# Side-chain substitutions in a minibinder against a kelch β-propeller

The starting design was a 71-residue minibinder, modelled with a helix and three strands against a galactose oxidase/kelch β-propeller from Oligohymenophorea, possibly one domain of a larger protein.

Target sequence: MHSDRDELAVTLGNDNCLYAIGGFGGENQTSLDSAERFNLKTLKWEKIASMNVKRRALTAVCLPDGIYAIGGFDGQNYLSSVEKYDENLNKWIFLSPLNHPRCTFSSIISPDFKYIYAIGGFNNRPLDTVERYSVVTENWEVINIMPNKRFMHNCILIQQQVYSNQNSPYIYKENY

Starting binder sequence: GPHRRGTFWAAAWLPKSQLHLLDEYVRAAVRRILEDVRARGFTEADVTVDVFDVEEHPNWVLVAFQIRAEN

Modelled complex:
């Protein structure tokens, strides 16, 4: 990587390159709109087009149709905007935005590659919402997901068992 | 150094055919999360783990992690 980037998004692209997108840093110590990719065969970095928006604490995912950069913080505002990298044009194209602006969240693609789930994050306070993007409808929807009762108890026991020495039955805190 | 706090999220899909491995999966994931949290300079962390059914993916569960860290 040509420069240090904090709070960047990294994803493996369809071209066998690692993409490093946005973040915080540079000479001016600001949110970044720049992006680079690392070719895993040649072991070289290549600059690609900058995003339309500066984004730190964003997420990125790769679907068959391209790389998505989602949300973040531009230095002034929490972002709902979403962009997809078009490799043929070497441009980032805006897509439908999130319903709730967020940074410092998690994104994951569904097993069938038809959805992106944006989970949690921060917007002046922690968010407890999940949004789902459909590649078919090209829209984000706030969704409710229900706890799986069969496995809720097991998750608690696993945490307790892994860190259940001393006075800490769960992995909630290691030290105060 | 100055007192820091951070909240982070992680998630993963687990096929229902592998639910007998859920305990091992969660322990391994939490171990990695705590290593990352320590590498970032935090000394304390709480990890909450939730498992969800998602209607659109009936053969999978979504495992979600919320991490609250501080030093």
């Amino acid at each position: 990587m040509h420069s240090d980037r904090d709070e960047l998004a990294v994803t493996l692209g369809n071209d066998n390159c690692l993409y490093a997108i946005g973040g915080f840093g540079g000479e001016n110590q600001t949110s970044l709109d720049s992006a680079e990719r690392f070719n895993l065969k040649t072991l070289k970095w290549e600059k690609i087009a900058s995003m339309n928006v500066k984004r730190r604490a964003l997420t990125a995912v790769c679907l068959p149709d391209g790389i998505y950069a989602i949300g973040g913080f531009d230095g002034q505002n929490y972002l709902s905007s979403v962009e997809k990298y078009d490799e043929n044009l070497n441009k980032w194209i805006f897509l439908s935005p999130l319903n709730h602006p967020r940074c410092t969240f998690s994104s994951i693609i569904s097993p069938d590659f038809k959805y992106i789930y944006a989970i949690g994050g921060f917007n002046n306070r922690p968010l407890d919402t999940v949004e789902r993007y459909s590649v078919v409808t090209e829209n984000w929807e706030v969704i409710n997901i229900m706890p799986n009762k069969r496995f809720m108890h097991n998750c608690i026991l696993i945490q307790q068992q892994v860190y259940s020495n001393q006075n800490s039955p769960y992995i909630y805190k290691e030290n105060y | 150094g100055p007192h820091r706090r951070g909240t982070f999220w992680a998630a993963a899909w687990l096929p229902k055919s592998q639910l007998h491995l859920l305990d091992e999966y969660v322990r391994a994931a939490v171990r990695r999360i705590l290593e990352d949290v320590r590498a970032r300079g935090f000394t304390e962390a709480d990890v909450t783990v939730d498992v969800f059914d998602v209607e659109e993916h009936p053969n999978w569960v979504l495992v979600a992690f919320q991490i609250r860290a501080e030093n």

The binder's first strand laid W9 against target I119, G120, G121 and P126, with W13 near target P111. Its second strand formed backbone hydrogen bonds from V51 to target N148 and from D53 to target M146, while binder L19, L22 and V51 gathered around target F151.

Every structure described here, and every gain, loss or neutral effect, was computed rather than measured. Each design was made from, and compared with, the best one so far, termed the baseline.

## L22I

Binder L22, in the helix, rested against target F151. When L22I was tried, predicted binding held steady. The binder moved somewhat, but isoleucine still met F151, suggesting that either aliphatic shape suited the ring. The baseline was unchanged.

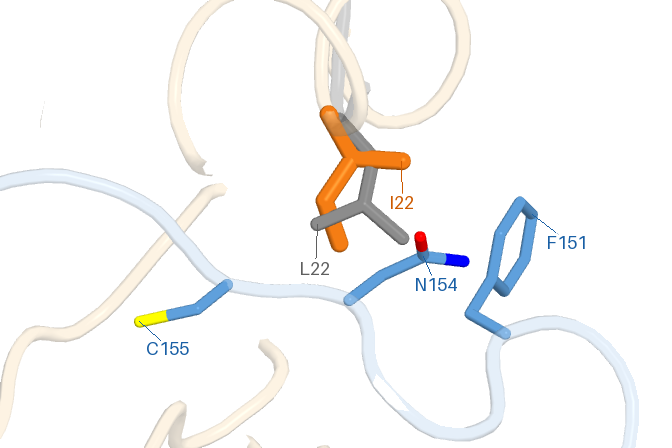
L22I near target F151, N154 and C155, with the old binder laid onto the new pose, the old side chain gray, the new one orange and target residues blue. Each close-up shows one of several predicted models, with close polar atoms joined by dashes; the text follows the consensus of the predictions, so the two can differ.

## W13Y

W13Y altered a first-strand tryptophan that touched target I108, S110, P111 and Y117 and hydrogen-bonded to the I109 backbone. It made predicted binding far weaker and was discarded. The variant could not be placed reliably. Tyrosine probably could not reproduce both the broad surface of the indole and the position of its NH donor.

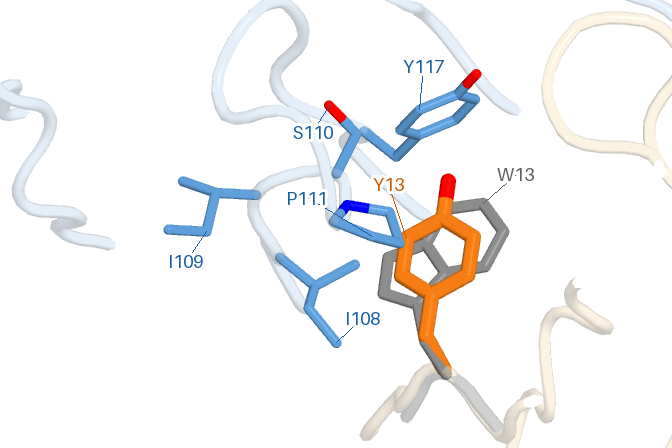
W13Y laid onto the earlier pose, beside target I108, I109, S110, P111 and Y117.

## D53E

Besides its backbone bond to target M146, binder D53 touched and hydrogen-bonded to target N148. With D53E, modelled binding stayed put, and aspartate was retained. In an adjusted pose, glutamate lost the M146 bond but still bonded to N148 and reached F151, while binder V30 met target I158. These exchanges may have roughly cancelled.

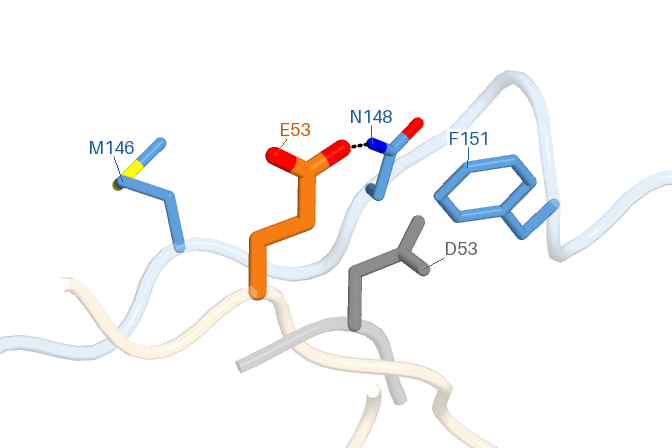
D53E with target M146, N148 and F151.

## R27M

Binder R27, in the helix, had no stable contact with the target. The R27M variant kept its predicted affinity and was not adopted. Methionine also made no lasting contact, although the binder moved and its V30 touched target I158. The charge here appeared to matter little.

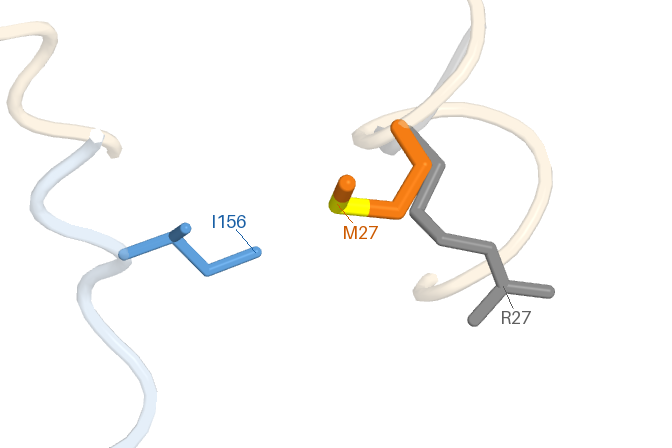
R27M near target I156, with the old binder laid onto the new pose.

## H57R

Binder H57, on the second strand, lay against target S110, P111, Y115 and Y117 and hydrogen-bonded to the last. On trying H57R, computed binding dropped sharply, so histidine stayed. No dependable binding mode emerged. A long, charged arginine was presumably a poor replacement for a compact ring among the proline and tyrosines.

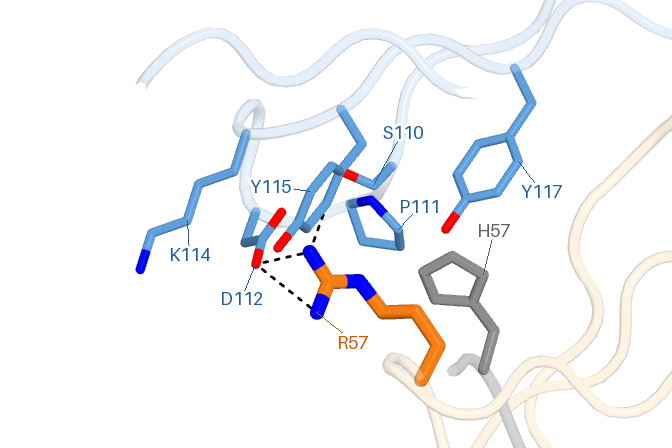
H57R with target S110, P111, D112, K114, Y115 and Y117.

## L62Q

Binder L62, on the third strand, contacted target I119. L62Q made predicted binding weaker and was rejected. The variant's placement was uncertain, but an amide would plausibly pay to shed water against this nonpolar surface.

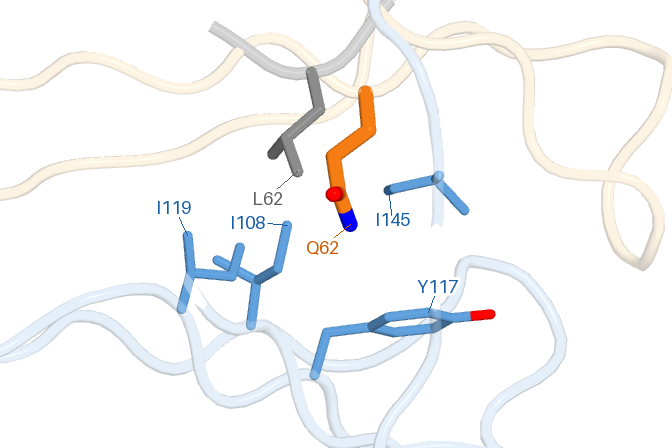
L62Q with target I108, Y117, I119 and I145.

## I33V

Binder I33, in the helix, did not consistently touch the target. With I33V, predicted binding went up, and this design became the baseline.

Valine made no steady contact either, but the binder resettled. Its W9 gained target T104, A11 gained I108 and V26 gained F151. Binder L19 left F151, and D53 lost its M146 backbone bond and its close packing with N148. Removing a methyl group may have acted indirectly, by changing how the helix sat within the binder.

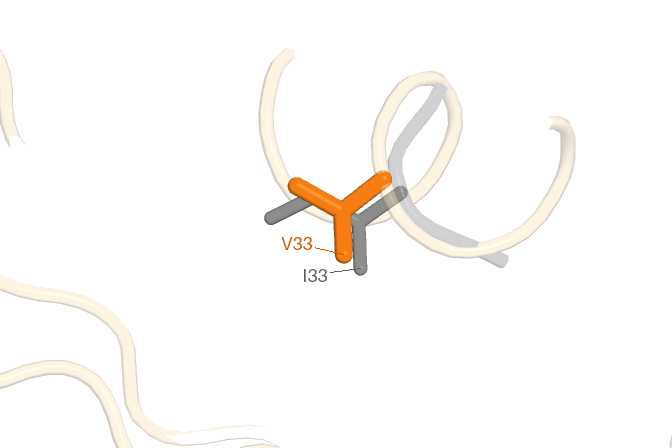
I33V, with the old binder laid onto the new pose and no target residue close enough to draw.

## D50E

In the new baseline, second-strand D50 touched target P147 and formed a salt bridge with target R150. The D50E variant gained predicted affinity, making I33V+D50E the baseline. The binder adopted a different pose, in which glutamate had no persistent partner. The salt bridge was therefore dispensable, but the contacts did not explain the gain.

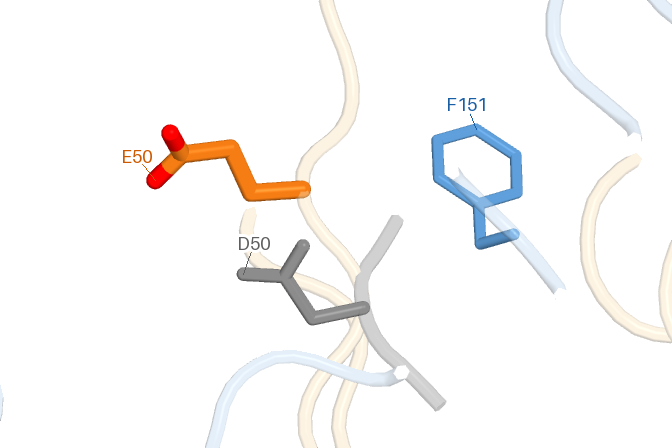
D50E near target F151, with the old binder laid onto the new pose.

## A45S

Binder A45 sat in a loop without regular target contact. When A45S was tried, modelled binding held level, and the baseline stood. Despite some movement of the binder, serine found no partner, so its hydroxyl probably added little.

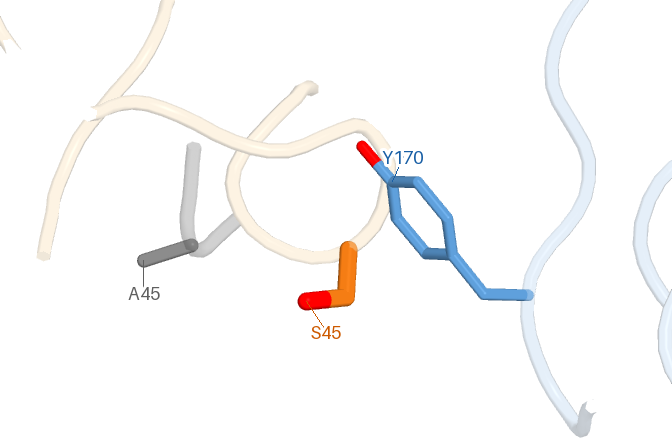
A45S near target Y170, with the old binder laid onto the new pose.

## V37P

Binder V37, another loop residue, likewise lacked a stable contact. V37P made predicted binding stronger, and I33V+D50E+V37P became the baseline. Proline did not engage the target, and as the binder moved, its L22 lost contact with target R150. Proline restricts the backbone and may have favored a useful loop shape, although the contacts themselves offered no explanation.

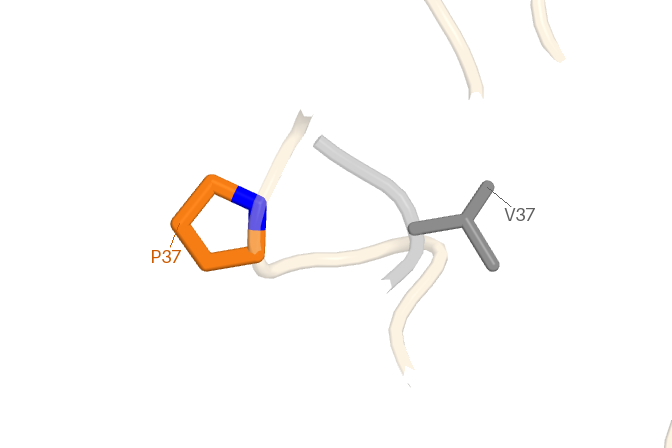
V37P, with the old binder laid onto the new pose and no target residue within drawing range.

## F52D

Binder F52 covered target I145, M146 and P147 from the second strand. With F52D, computed binding went down steeply, and the design was set aside. It had no well-defined position on the target. Aspartate likely removed a broad hydrophobic contact while bringing a charge to a surface unable to compensate for it.

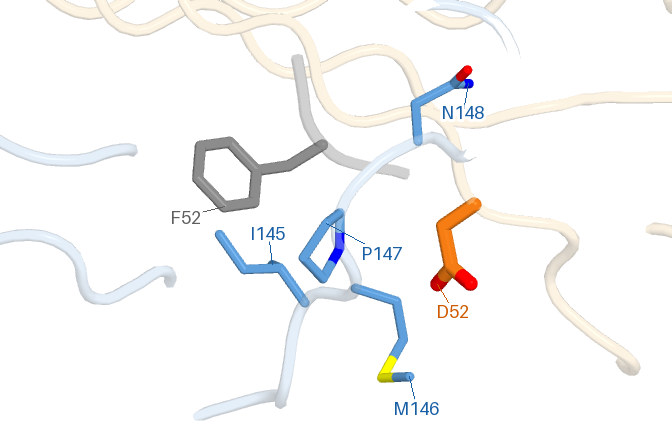
F52D laid onto the earlier pose, beside target I145, M146, P147 and N148.

## R38E

Binder R38 reached from its loop to target E7 and T104. The R38E variant lost predicted affinity, so arginine was kept. The binder was displaced somewhat, with the new glutamate close to E7. Repulsion between the carboxylates was the likely cause.

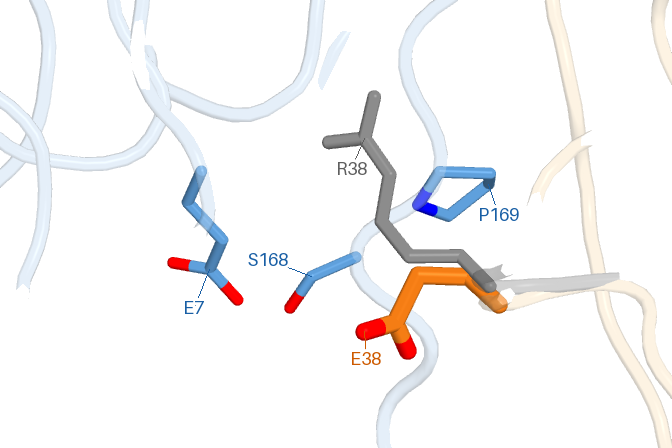
R38E with target E7, S168 and P169, the old binder laid onto the new pose.

## L22Y

Binder L22 still rested on target F151. On trying L22Y, predicted binding fell heavily, and leucine remained.

Tyrosine kept the F151 contact, and binder P2, H3 and L19 gained contacts with target F73, E7 and F151, respectively. However, binder V26 left F151, and W9 lost both its contact with target D128 and its hydrogen bond to the L127 backbone. Since isoleucine had been tolerated earlier, the bulkier ring may have pushed the binder out of its preferred seat.

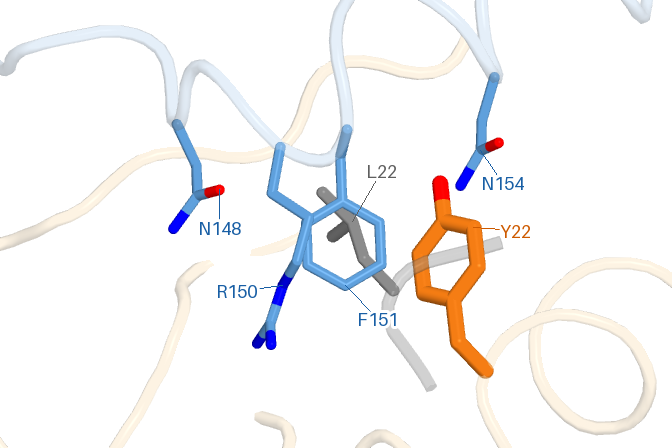
L22Y with target N148, R150, F151 and N154.

## L62Q on the I33V+D50E+V37P baseline

Binder L62 now lay against target I108 and Y117. Here L62Q made modelled binding much weaker and was again rejected, with no reliable placement. Glutamine had thus been unfavorable against two sets of neighbors, supporting a preference for a hydrophobic side chain.

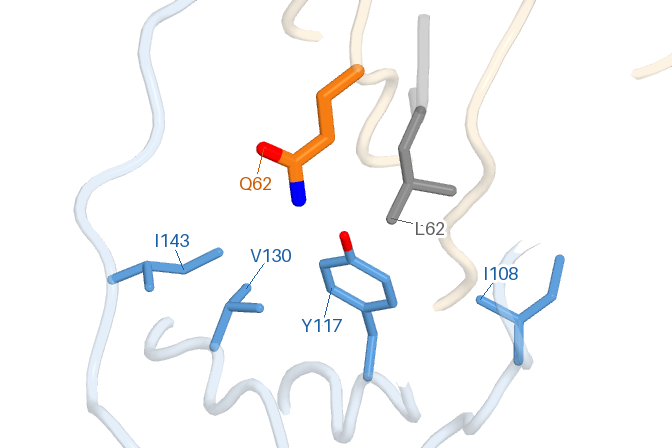
L62Q laid onto the earlier pose, beside target I108, Y117, V130 and I143.

## G6R

Binder G6, on the first strand, had no sustained target contact. With G6R, predicted binding went down a long way, and glycine was retained.

Arginine formed a salt bridge with target E7, while binder W9 gained target F105 and G121 and A11 gained I108. As with L22Y, however, W9 lost L127 and D128, and V26 lost F151. The added bulk or reduced backbone freedom may have disturbed contacts worth more than the new ion pair.

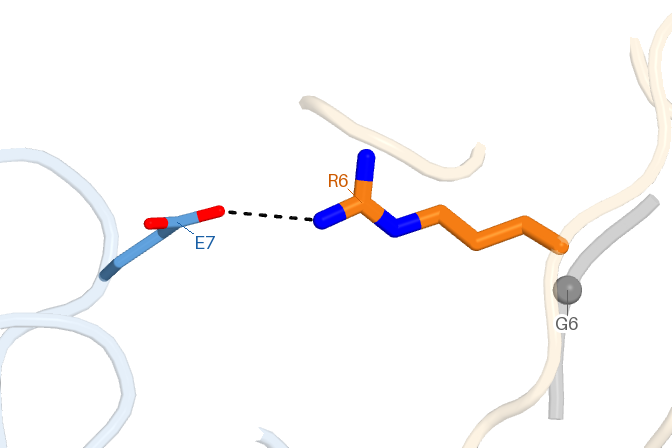
G6R with target E7.

## D53V

In this baseline, binder D53 bonded to both the M146 backbone and N148 of the target. The D53V variant lost computed affinity and was not carried forward.

Valine kept the M146 bond and touched N148 and F151, but no longer hydrogen-bonded to N148. Binder V51 also lost its backbone bond to N148, and V26 and V49 left F151, although binder L19 gained F151 and D23 gained I158. Given the earlier tolerance of glutamate, a side chain able to hydrogen-bond to N148 seemed to help keep the strand in place.

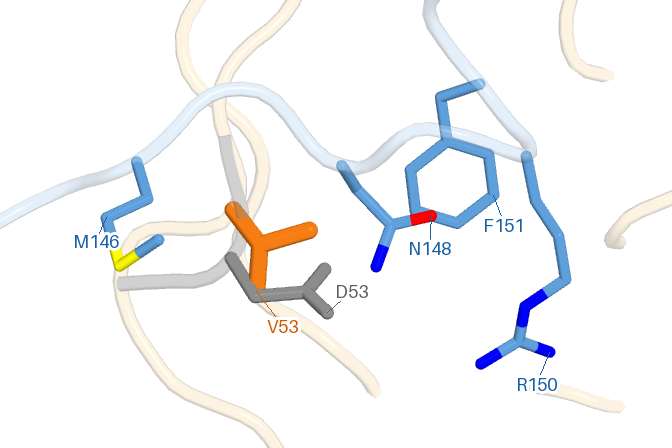
D53V with target M146, N148, R150 and F151.

## E55K

Binder E55, on the second strand, lay against target Y117 and R132, forming a hydrogen bond with the former and a salt bridge with the latter. When E55K was tried, predicted binding dropped markedly, and the baseline stood. Lysine still touched Y117 in an altered pose, but both polar interactions were gone. Its positive charge near R132 probably turned attraction into repulsion.

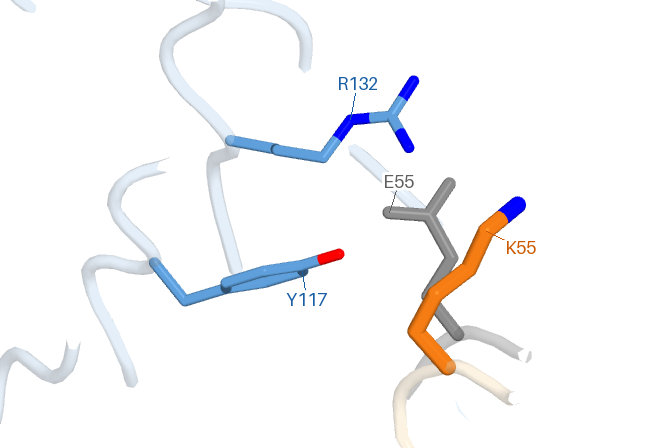
E55K with target Y117 and R132.

## V26A

Binder V26 contacted target F151 from the helix. V26A made no appreciable difference to predicted binding and was not adopted. Alanine still reached F151 as the binder adjusted, and binder E44 met target I158. A small nonpolar group appeared sufficient here.

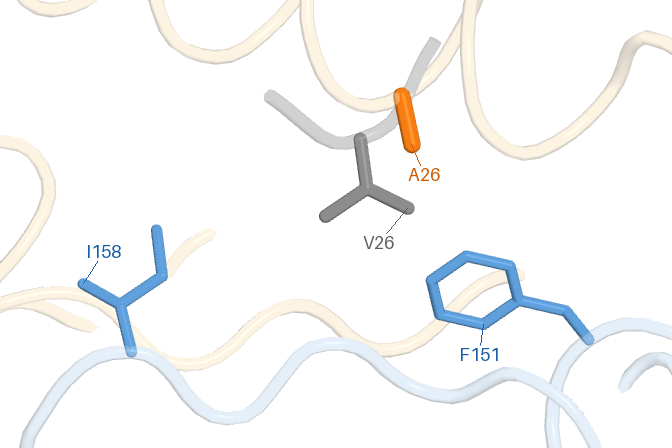
V26A with target F151 and I158.

## The final design and the target's preferences

The best design overall was I33V+D50E+V37P, which had a confidently modelled interface and was predicted to bind far better than the starting design.

Final binder sequence: GPHRRGTFWAAAWLPKSQLHLLDEYVRAAVRRVLEDPRARGFTEADVTVEVFDVEEHPNWVLVAFQIRAEN

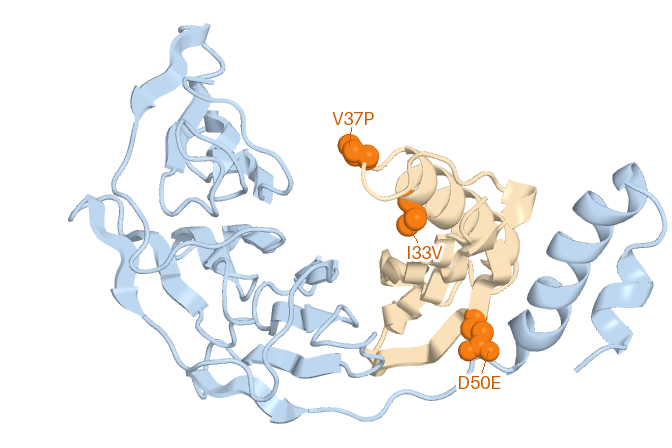
The final complex, with the target pale blue, the binder pale orange and the side chains that differ from the start as orange spheres.

None of the retained side chains made steady contact with the target, so their benefit was presumably indirect. At the interface itself, the predictions favored tryptophan at binder position 13 for target I108 to P111, phenylalanine at 52 over target I145 to P147, and leucine at 62 against target I108 and Y117. Histidine was preferred to arginine at 57, although in the final design it touched only Y115. Around target F151, modest aliphatic side chains served well: leucine or isoleucine at binder position 22, and valine or alanine at 26.

The favored polar arrangement paired the binder's second-strand backbone with target M146 and N148, with aspartate or glutamate at 53 bonding to N148, glutamate at 55 facing target R132, and arginine at 38 near target E7. Binder W9 was never substituted, but its contacts with target L127 and D128 were lost in two strongly disfavored designs and appeared worth preserving.

The predictions argued against polar or charged groups at binder positions 52 and 62, charge reversals at 38 and 55, tyrosine at 13 or 22, valine at 53, and arginine at 6, where even a new salt bridge came with a less favorable fit overall.